# Side-chain requirements for a minibinder to salmolysin

The site on bacterial salmolysin posed a problem of mixed chemistry. Its helices presented nonpolar and aromatic side chains alongside acidic and basic ones, so a binder had to cover greasy surface while giving nearby charges suitable partners. The starting design was a three-helix minibinder of 68 residues. None of these binders was made or assayed, and all structures and binding effects were computed.

Target sequence: MLNEKFDRYSFILDQTAKKVKQFAQSSFAEQGFDVTVDQWSVLKTLYETDELSQKELARRCGKDQPTLTRIVDLLLKKGLAERVVSESDRRTLYLHLTPVGKQKVESLSPIVTQIRMKAWEQLTEEDFAHFTRILSKIYNNLNV

Starting binder: SEEERSRIRFLLSMARLLSELLGLEDQSIVIDAREKVAELRRQGAPYEEILRVIGQAFKDIFEKAASQ

Structure prediction before any mutation:
Amino acid sequence: MLNEKFDRYSFILDQTAKKVKQFAQSSFAEQGFDVTVDQWSVLKTLYETDELSQKELARRCGKDQPTLTRIVDLLLKKGLAERVVSESDRRTLYLHLTPVGKQKVESLSPIVTQIRMKAWEQLTEEDFAHFTRILSKIYNNLNV
Amino acid sequence: SEEERSRIRFLLSMARLLSELLGLEDQSIVIDAREKVAELRRQGAPYEEILRVIGQAFKDIFEKAASQ
Repeated sequence: MLNEKFDRYSFILDQTAKKVKQFAQSSFAEQGFDVTVDQWSVLKTLYETDELSQKELARRCGKDQPTLTRIVDLLLKKGLAERVVSESDRRTLYLHLTPVGKQKVESLSPIVTQIRMKAWEQLTEEDFAHFTRILSKIYNNLNV
Repeated sequence: SEEERSRIRFLLSMARLLSELLGLEDQSIVIDAREKVAELRRQGAPYEEILRVIGQAFKDIFEKAASQ
């Protein structure tokens, strides 16, 4: 059945995404980074978005509130992030990177990029052409 | 239908994997799309409207990756 085929494909896609993250976690440990993959995700998200509430940051990083709170507390202790009270909502604490935090993201970004490129290793130009062709077809089929 | 639901799950899983492979640490595009699709399904929205939301998510993923 066609729906059974898509369910199987969804499972493969989800497992592949999980493996990409697991490989990044192992690679961070191997490199001796002083931040985890989860801490990196928070740092990078703040780097790309000037400041965010803790609730919004948790949502964007796909983490529950307690997990994000532990990560944020560690980043504050390391001097990589800081809390700022919102002028428009005194009950909301916003997070942003310190200058040291920004420098940390910039220094690690090239290395993290190399780790992520491992998933693409040994793909030929033909493989990339096929991948791009398939994505373009999917994109165009969803053109609404 | 069951086939439509399976295809929706497939497309959202593809968007998630693509976002991971392109190194997008901010998952808001995929998360927003999943939430909007869930809301539209609860409202009984047409399948084509759900596909438009997913199509926009793919476009946004590519645009964000290109800006990095």

Binder helix 1 lay along target F6, L13, A17 and W120. The following loop and helix 2 met a polar patch that included target R59 and R60, while helix 3 faced target L135, Y139 and L142. Every edit was made in the binder, and each mutant was compared with the running best.

## 1. E3K

E3K likely made the binder neither tighter nor looser than the starting design, which remained the running best. In helix 1, E3 had only grazed target L2 and N3, and K3 grazed N3 alone. Elsewhere, binder I31 lost contact with target R59 and R60, and binder K64 approached the like-charged R60. Position 3 seemed too peripheral for its charge to matter.

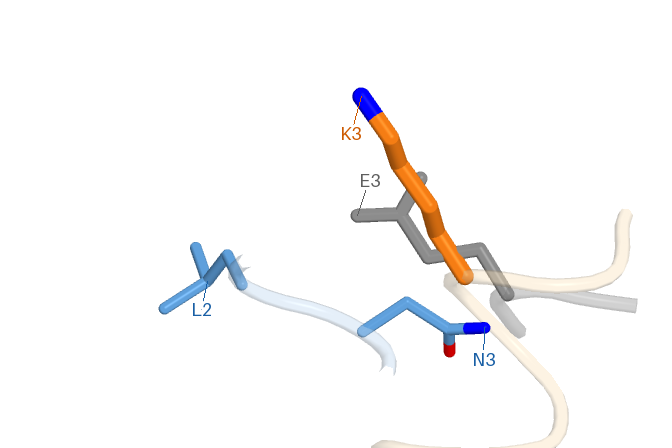
E3K beside target L2 and N3, with the old side chain in gray, the new one in orange and target residues in blue. Only one of the repeated predictions is pictured each time, with dashes for its possible hydrogen bonds; the discussion ignores those that don't recur across predictions.

## 2. R7N and E20Y

The sequence containing R7N and E20Y was predicted to bind more loosely and was dropped. Both positions lay in helix 1, where R7 had rested against target F6 and E20 had skimmed target A17 and R116. The mutant could not be placed reliably on the target, so contacts could not explain the loss, and neither edit could be singled out.

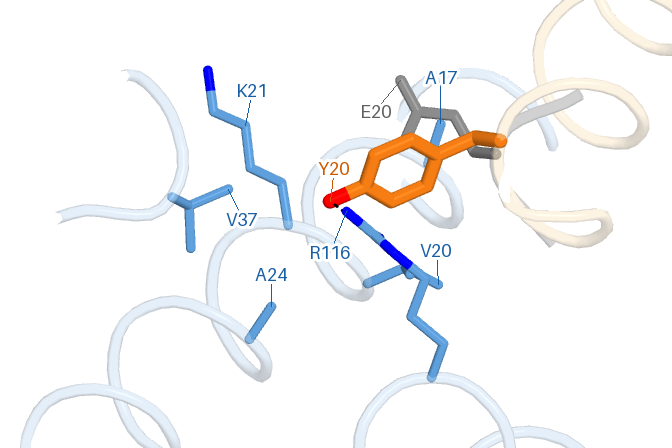
E20Y with target A17, V20, K21, A24, V37 and R116.

## 3. L22F

According to the model, L22F likely enhanced binding, and this mutant became the running best. L22, at the end of helix 1, had made no lasting contact, whereas F22 lay against target W120. The larger ring probably reached aromatic surface that leucine could not. Binder L18, K59 and F62 also gained contacts with target L135, V144 and Y139, respectively, while binder Q68 lost its hydrogen bond to target E48.

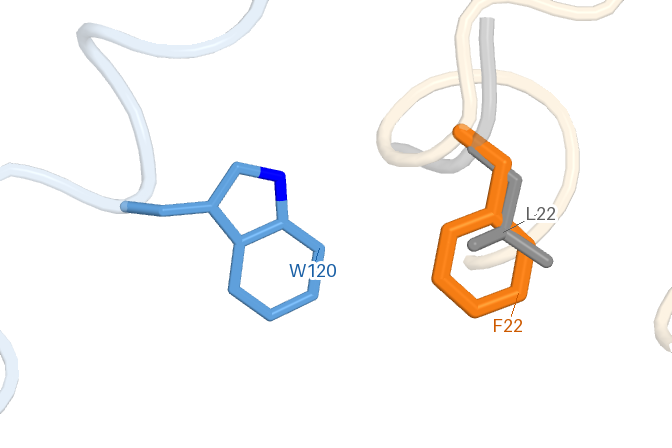
L22F with target W120.

## 4. S28G

Carrying S28G, the binder was predicted to form a far weaker interaction than the running best, and the edit was discarded. S28 had sat against target R60 at the start of helix 2, and the mutant had no dependable placement. Glycine removes the side chain and frees the backbone, so it may have loosened the segment that presents binder D26, Q27 and D32 to the target's arginines.

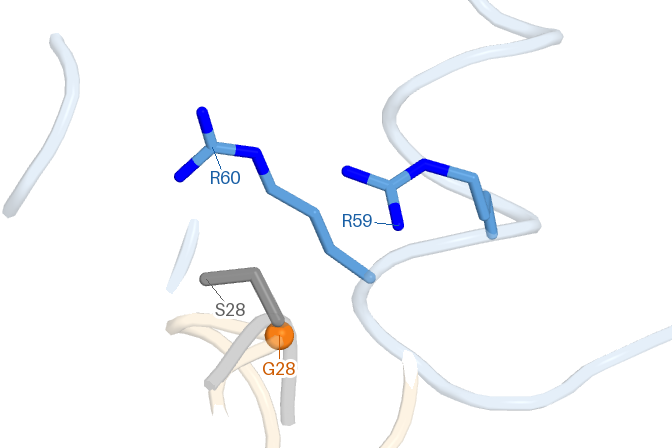
S28G laid onto the earlier design's pose, with target R59 and R60.

## 5. R9N

The R9N mutant was expected to bind about as avidly as the running best and was not kept. In helix 1, R9 had formed a salt bridge with target D7, whereas N9 merely brushed target S10. Binder S28 and I31 also lost their respective contacts with target R60 and R59. The salt bridge apparently added little, as is common when water competes for both charges.

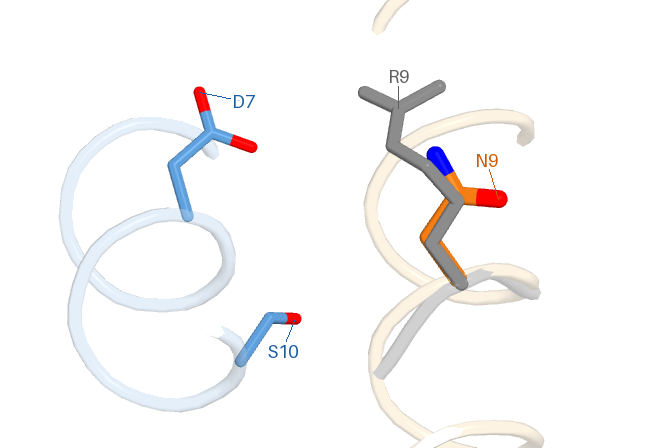
R9N with target D7 and S10.

## 6. G55F

In the G55F variant, predicted recognition of the target was poorer, so glycine was retained. G55, in helix 3, had lightly touched target Y139, L142 and V144, while F55 pressed against target I138, Y139 and L142. However, the contacts that binder L18, K59 and F62 had gained with L22F disappeared. The ring probably acted as a wedge, making its own contacts at the expense of the surrounding fit.

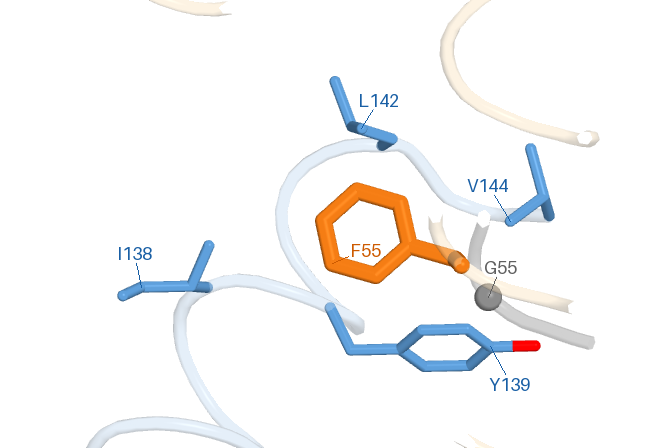
G55F with target I138, Y139, L142 and V144.

## 7. Q27D

Q27D likely left the binder neither tighter nor looser than the running best, and it was not adopted. This loop residue formed a backbone-to-backbone hydrogen bond with target R60 both before and after the edit. Such a bond needs no particular side chain, which may explain the tolerance. The added negative charge found no salt bridge despite the nearby arginine.

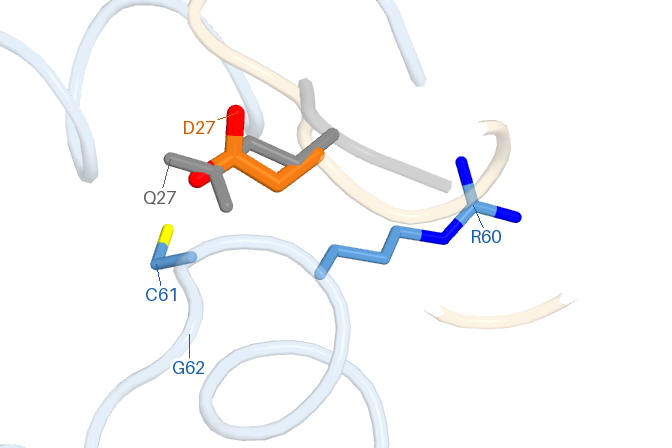
Q27D with target R60, C61 and G62.

## 8. Q68N

The sequence containing Q68N bound with essentially unchanged tightness in the model and was set aside. Q68, the binder's last residue, had been only in marginal contact with target E48, and the shorter N68 had no persistent partner. The chain end evidently had little to lose.

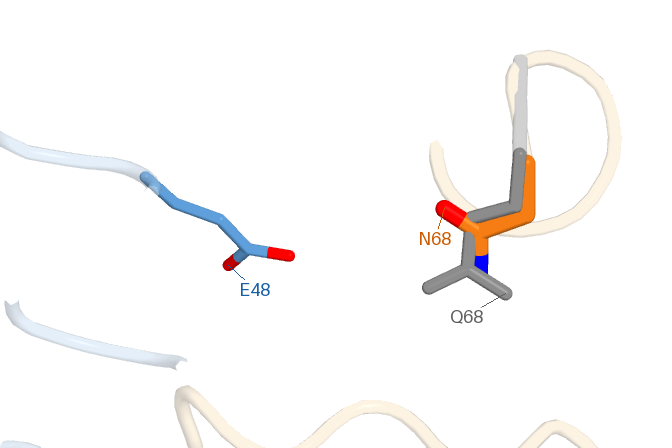
Q68N with target E48.

## 9. E20L and L24F

By the model's account, E20L and L24F together likely enhanced binding, and both were carried forward. E20 had contacted target A17, while L20 lay against both A17 and K21. Leucine plausibly suited the alanine methyl group and the hydrocarbon stem of the lysine. Loop position 24 made no consistent target contact as either leucine or phenylalanine.

Elsewhere, binder E35 regained a salt bridge with target R59, while binder S13 and K59 lost their respective contacts with target S10 and V144. Neither edit was tried alone, so the gain belonged to the pair.

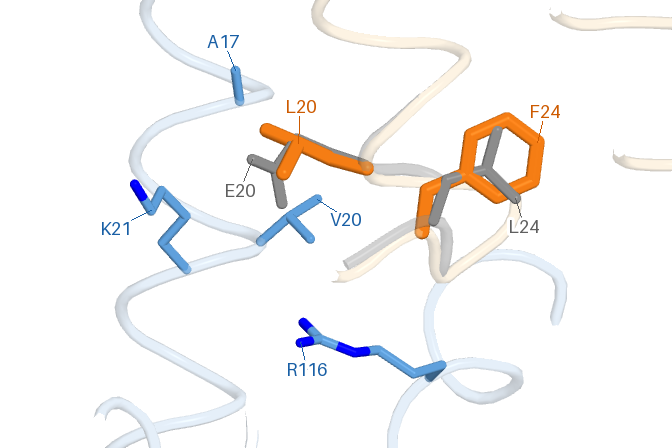
E20L and L24F with target A17, V20, K21 and R116.

## 10. L21V

Carrying L21V, the binder formed a computed interaction weaker than that of the running best, and leucine stayed. L21, late in helix 1, had both nestled against target W120 and shared a backbone hydrogen bond with it. V21 kept the nonpolar contact but lost the bond. Valine is shorter and less suited to helices, and it may have shifted the local geometry.

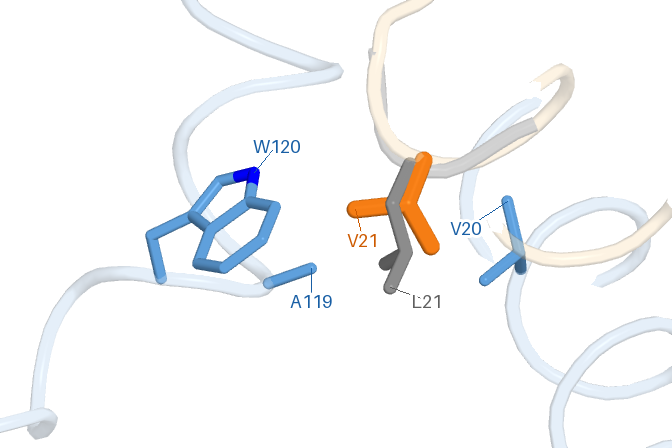
L21V with target V20, A119 and W120.

## 11. L21S

The L21S mutant was expected to bind far less avidly than the running best and was rejected. Where L21 had engaged target W120, the serine mutant yielded no trustworthy arrangement of the complex. A small polar side chain would cover little of the tryptophan ring. The decline from leucine through valine to serine suggested that this position needed both reach and nonpolar character.

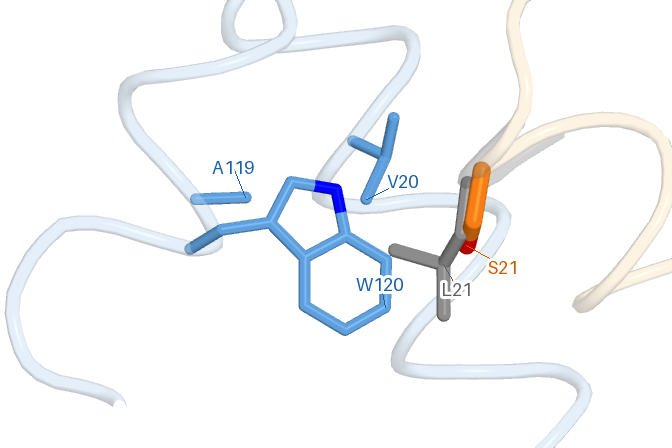
L21S with target V20, A119 and W120.

## 12. E35D and K59Q

In the variant with E35D and K59Q, predicted recognition of the target was intact, and the running best stood. In helix 2, the shorter D35 lost the salt bridge that E35 had made with target R59. In helix 3, Q59 preserved the contact of binder K59 with target Y139 and added a hydrogen bond to it. Binder R9 also gained contact with target S10. The two edits may each have been minor or may have offset one another.

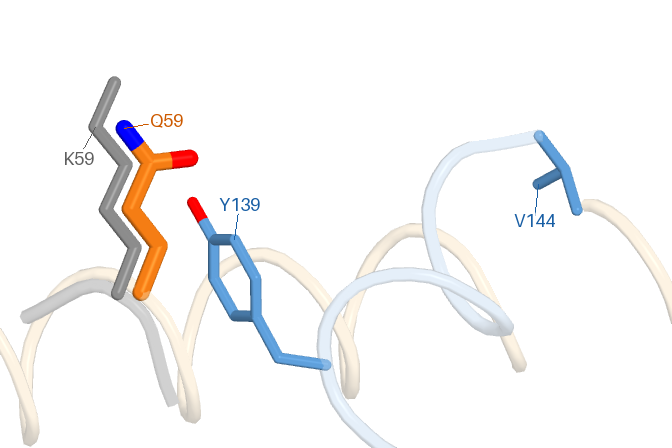
K59Q with target Y139 and V144.

## 13. L20F

L20F likely made the binder neither tighter nor looser, so the running best kept its leucine. F20 lay against target A17 and K21, just as L20 had. The site appeared to have room for a ring but no further surface to offer it.

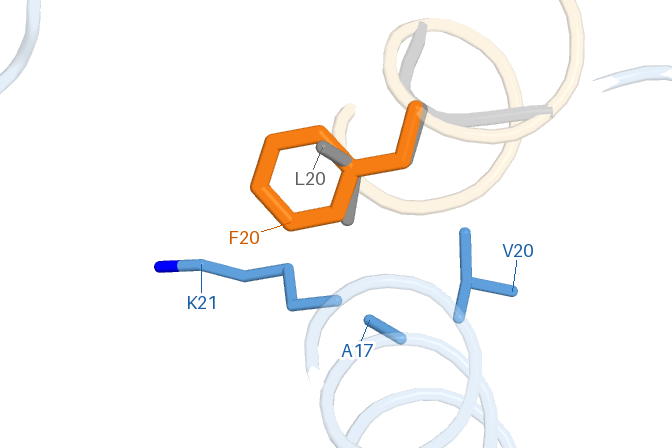
L20F with target A17, V20 and K21.

## 14. S28N and K59I

The sequence containing S28N and K59I was computed to bind more loosely and went no further. Binder positions 28 and 59 still touched target R60 and Y139, respectively, and binder I31 and E35 gained contacts with target R60 and R59. These contacts did not account for the loss. Asparagine may have disturbed the start of helix 2, or isoleucine may have fitted the tyrosine less well than the flexible lysine and glutamine had, but the edits were not separated.

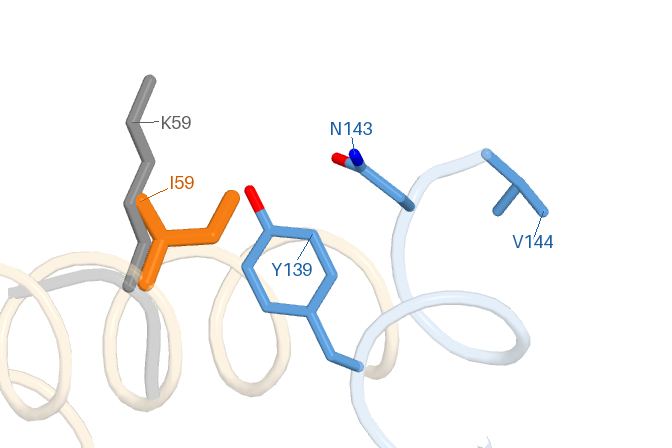
K59I with target Y139, N143 and V144.

## 15. R7Y

The model indicated that R7Y likely enhanced binding, and this mutant became the running best. Y7 lay against target F6, as R7 had, while binder I31 gained contact with target R60 and binder F58 with target Y139. An aromatic ring probably complemented the phenylalanine better than a flexible, charged chain did. The loss with R7N and E20Y was consistent with a need for a large side chain here, although it did not establish one.

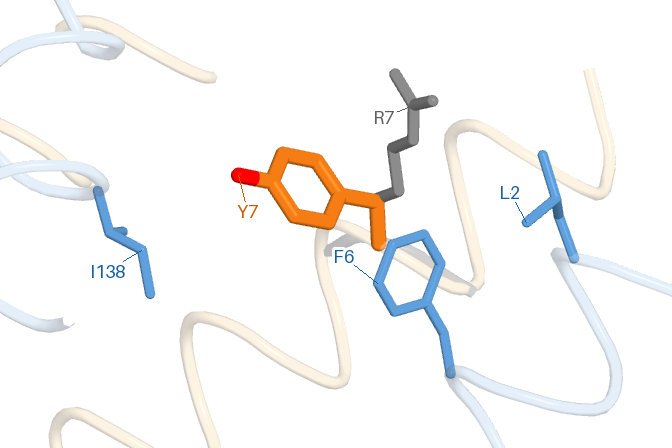
R7Y with target L2, F6 and I138.

## 16. L20V

Carrying L20V, the binder formed a predicted interaction that roughly matched that of the running best, and the edit was not taken up. L20 had contacted target A17 and K21, whereas the valine contacted target A17 and V20. With valine, leucine and phenylalanine performing alike, binder position 20 appeared far less sensitive to size than position 21.

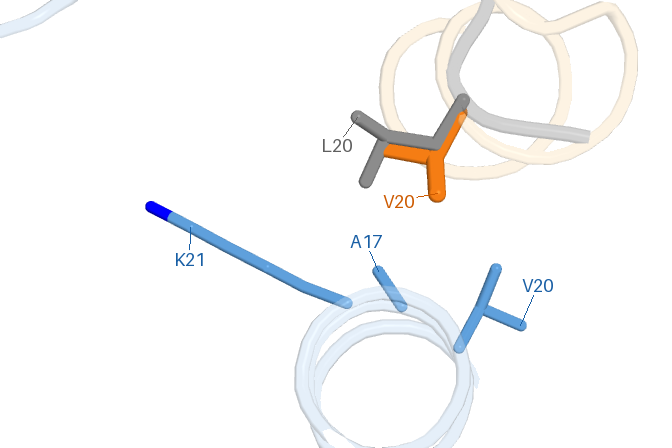
L20V with target A17, V20 and K21.

## The final design

The best design overall came from mutant 15 and carried R7Y, E20L, L22F and L24F. It was predicted to bind far better than the starting design, and its interface was modelled with confidence.

Final binder: SEEERSYIRFLLSMARLLSLLFGFEDQSIVIDAREKVAELRRQGAPYEEILRVIGQAFKDIFEKAASQ

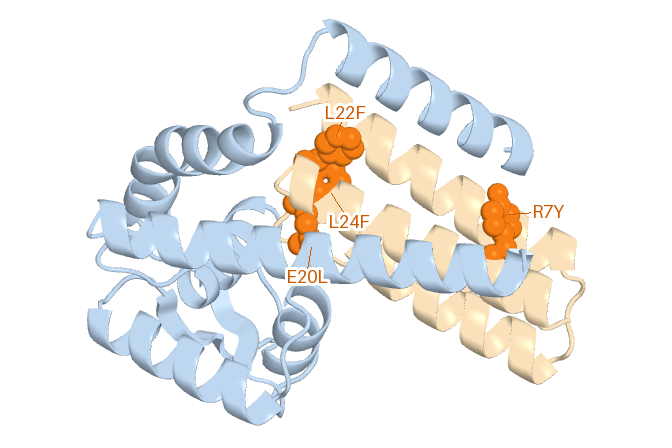
The final complex, with the target in pale blue, the binder in pale orange and the side chains that differ from the start as orange spheres.

## What the predictions favored

The predictions favored large nonpolar side chains along binder helix 1: tyrosine at 7 against target F6, and leucine at 21 and phenylalanine at 22 against target W120. Position 20, over target A17, accepted nonpolar residues of several sizes, although leucine's benefit was seen only together with F24. Binder F10, L17, L18 and F62 covered further nonpolar surface, including target L13 and L135, but were never varied.

On the polar side, binder E25, D26 and D32 formed salt bridges with target R116, R60 and R59, respectively, and likewise went untested. Serine was favored at binder position 28, beside target R60. Single edits at binder positions 3, 9, 27 and 68 made little predicted difference.

The predictions argued against a smaller or polar residue at binder position 21, glycine at 28, a bulky ring at 55, and the pairs R7N with E20Y and S28N with K59I. Added bulk was favored where it reached uncovered aromatic surface, and disfavored where helix 3 already lay close to the target.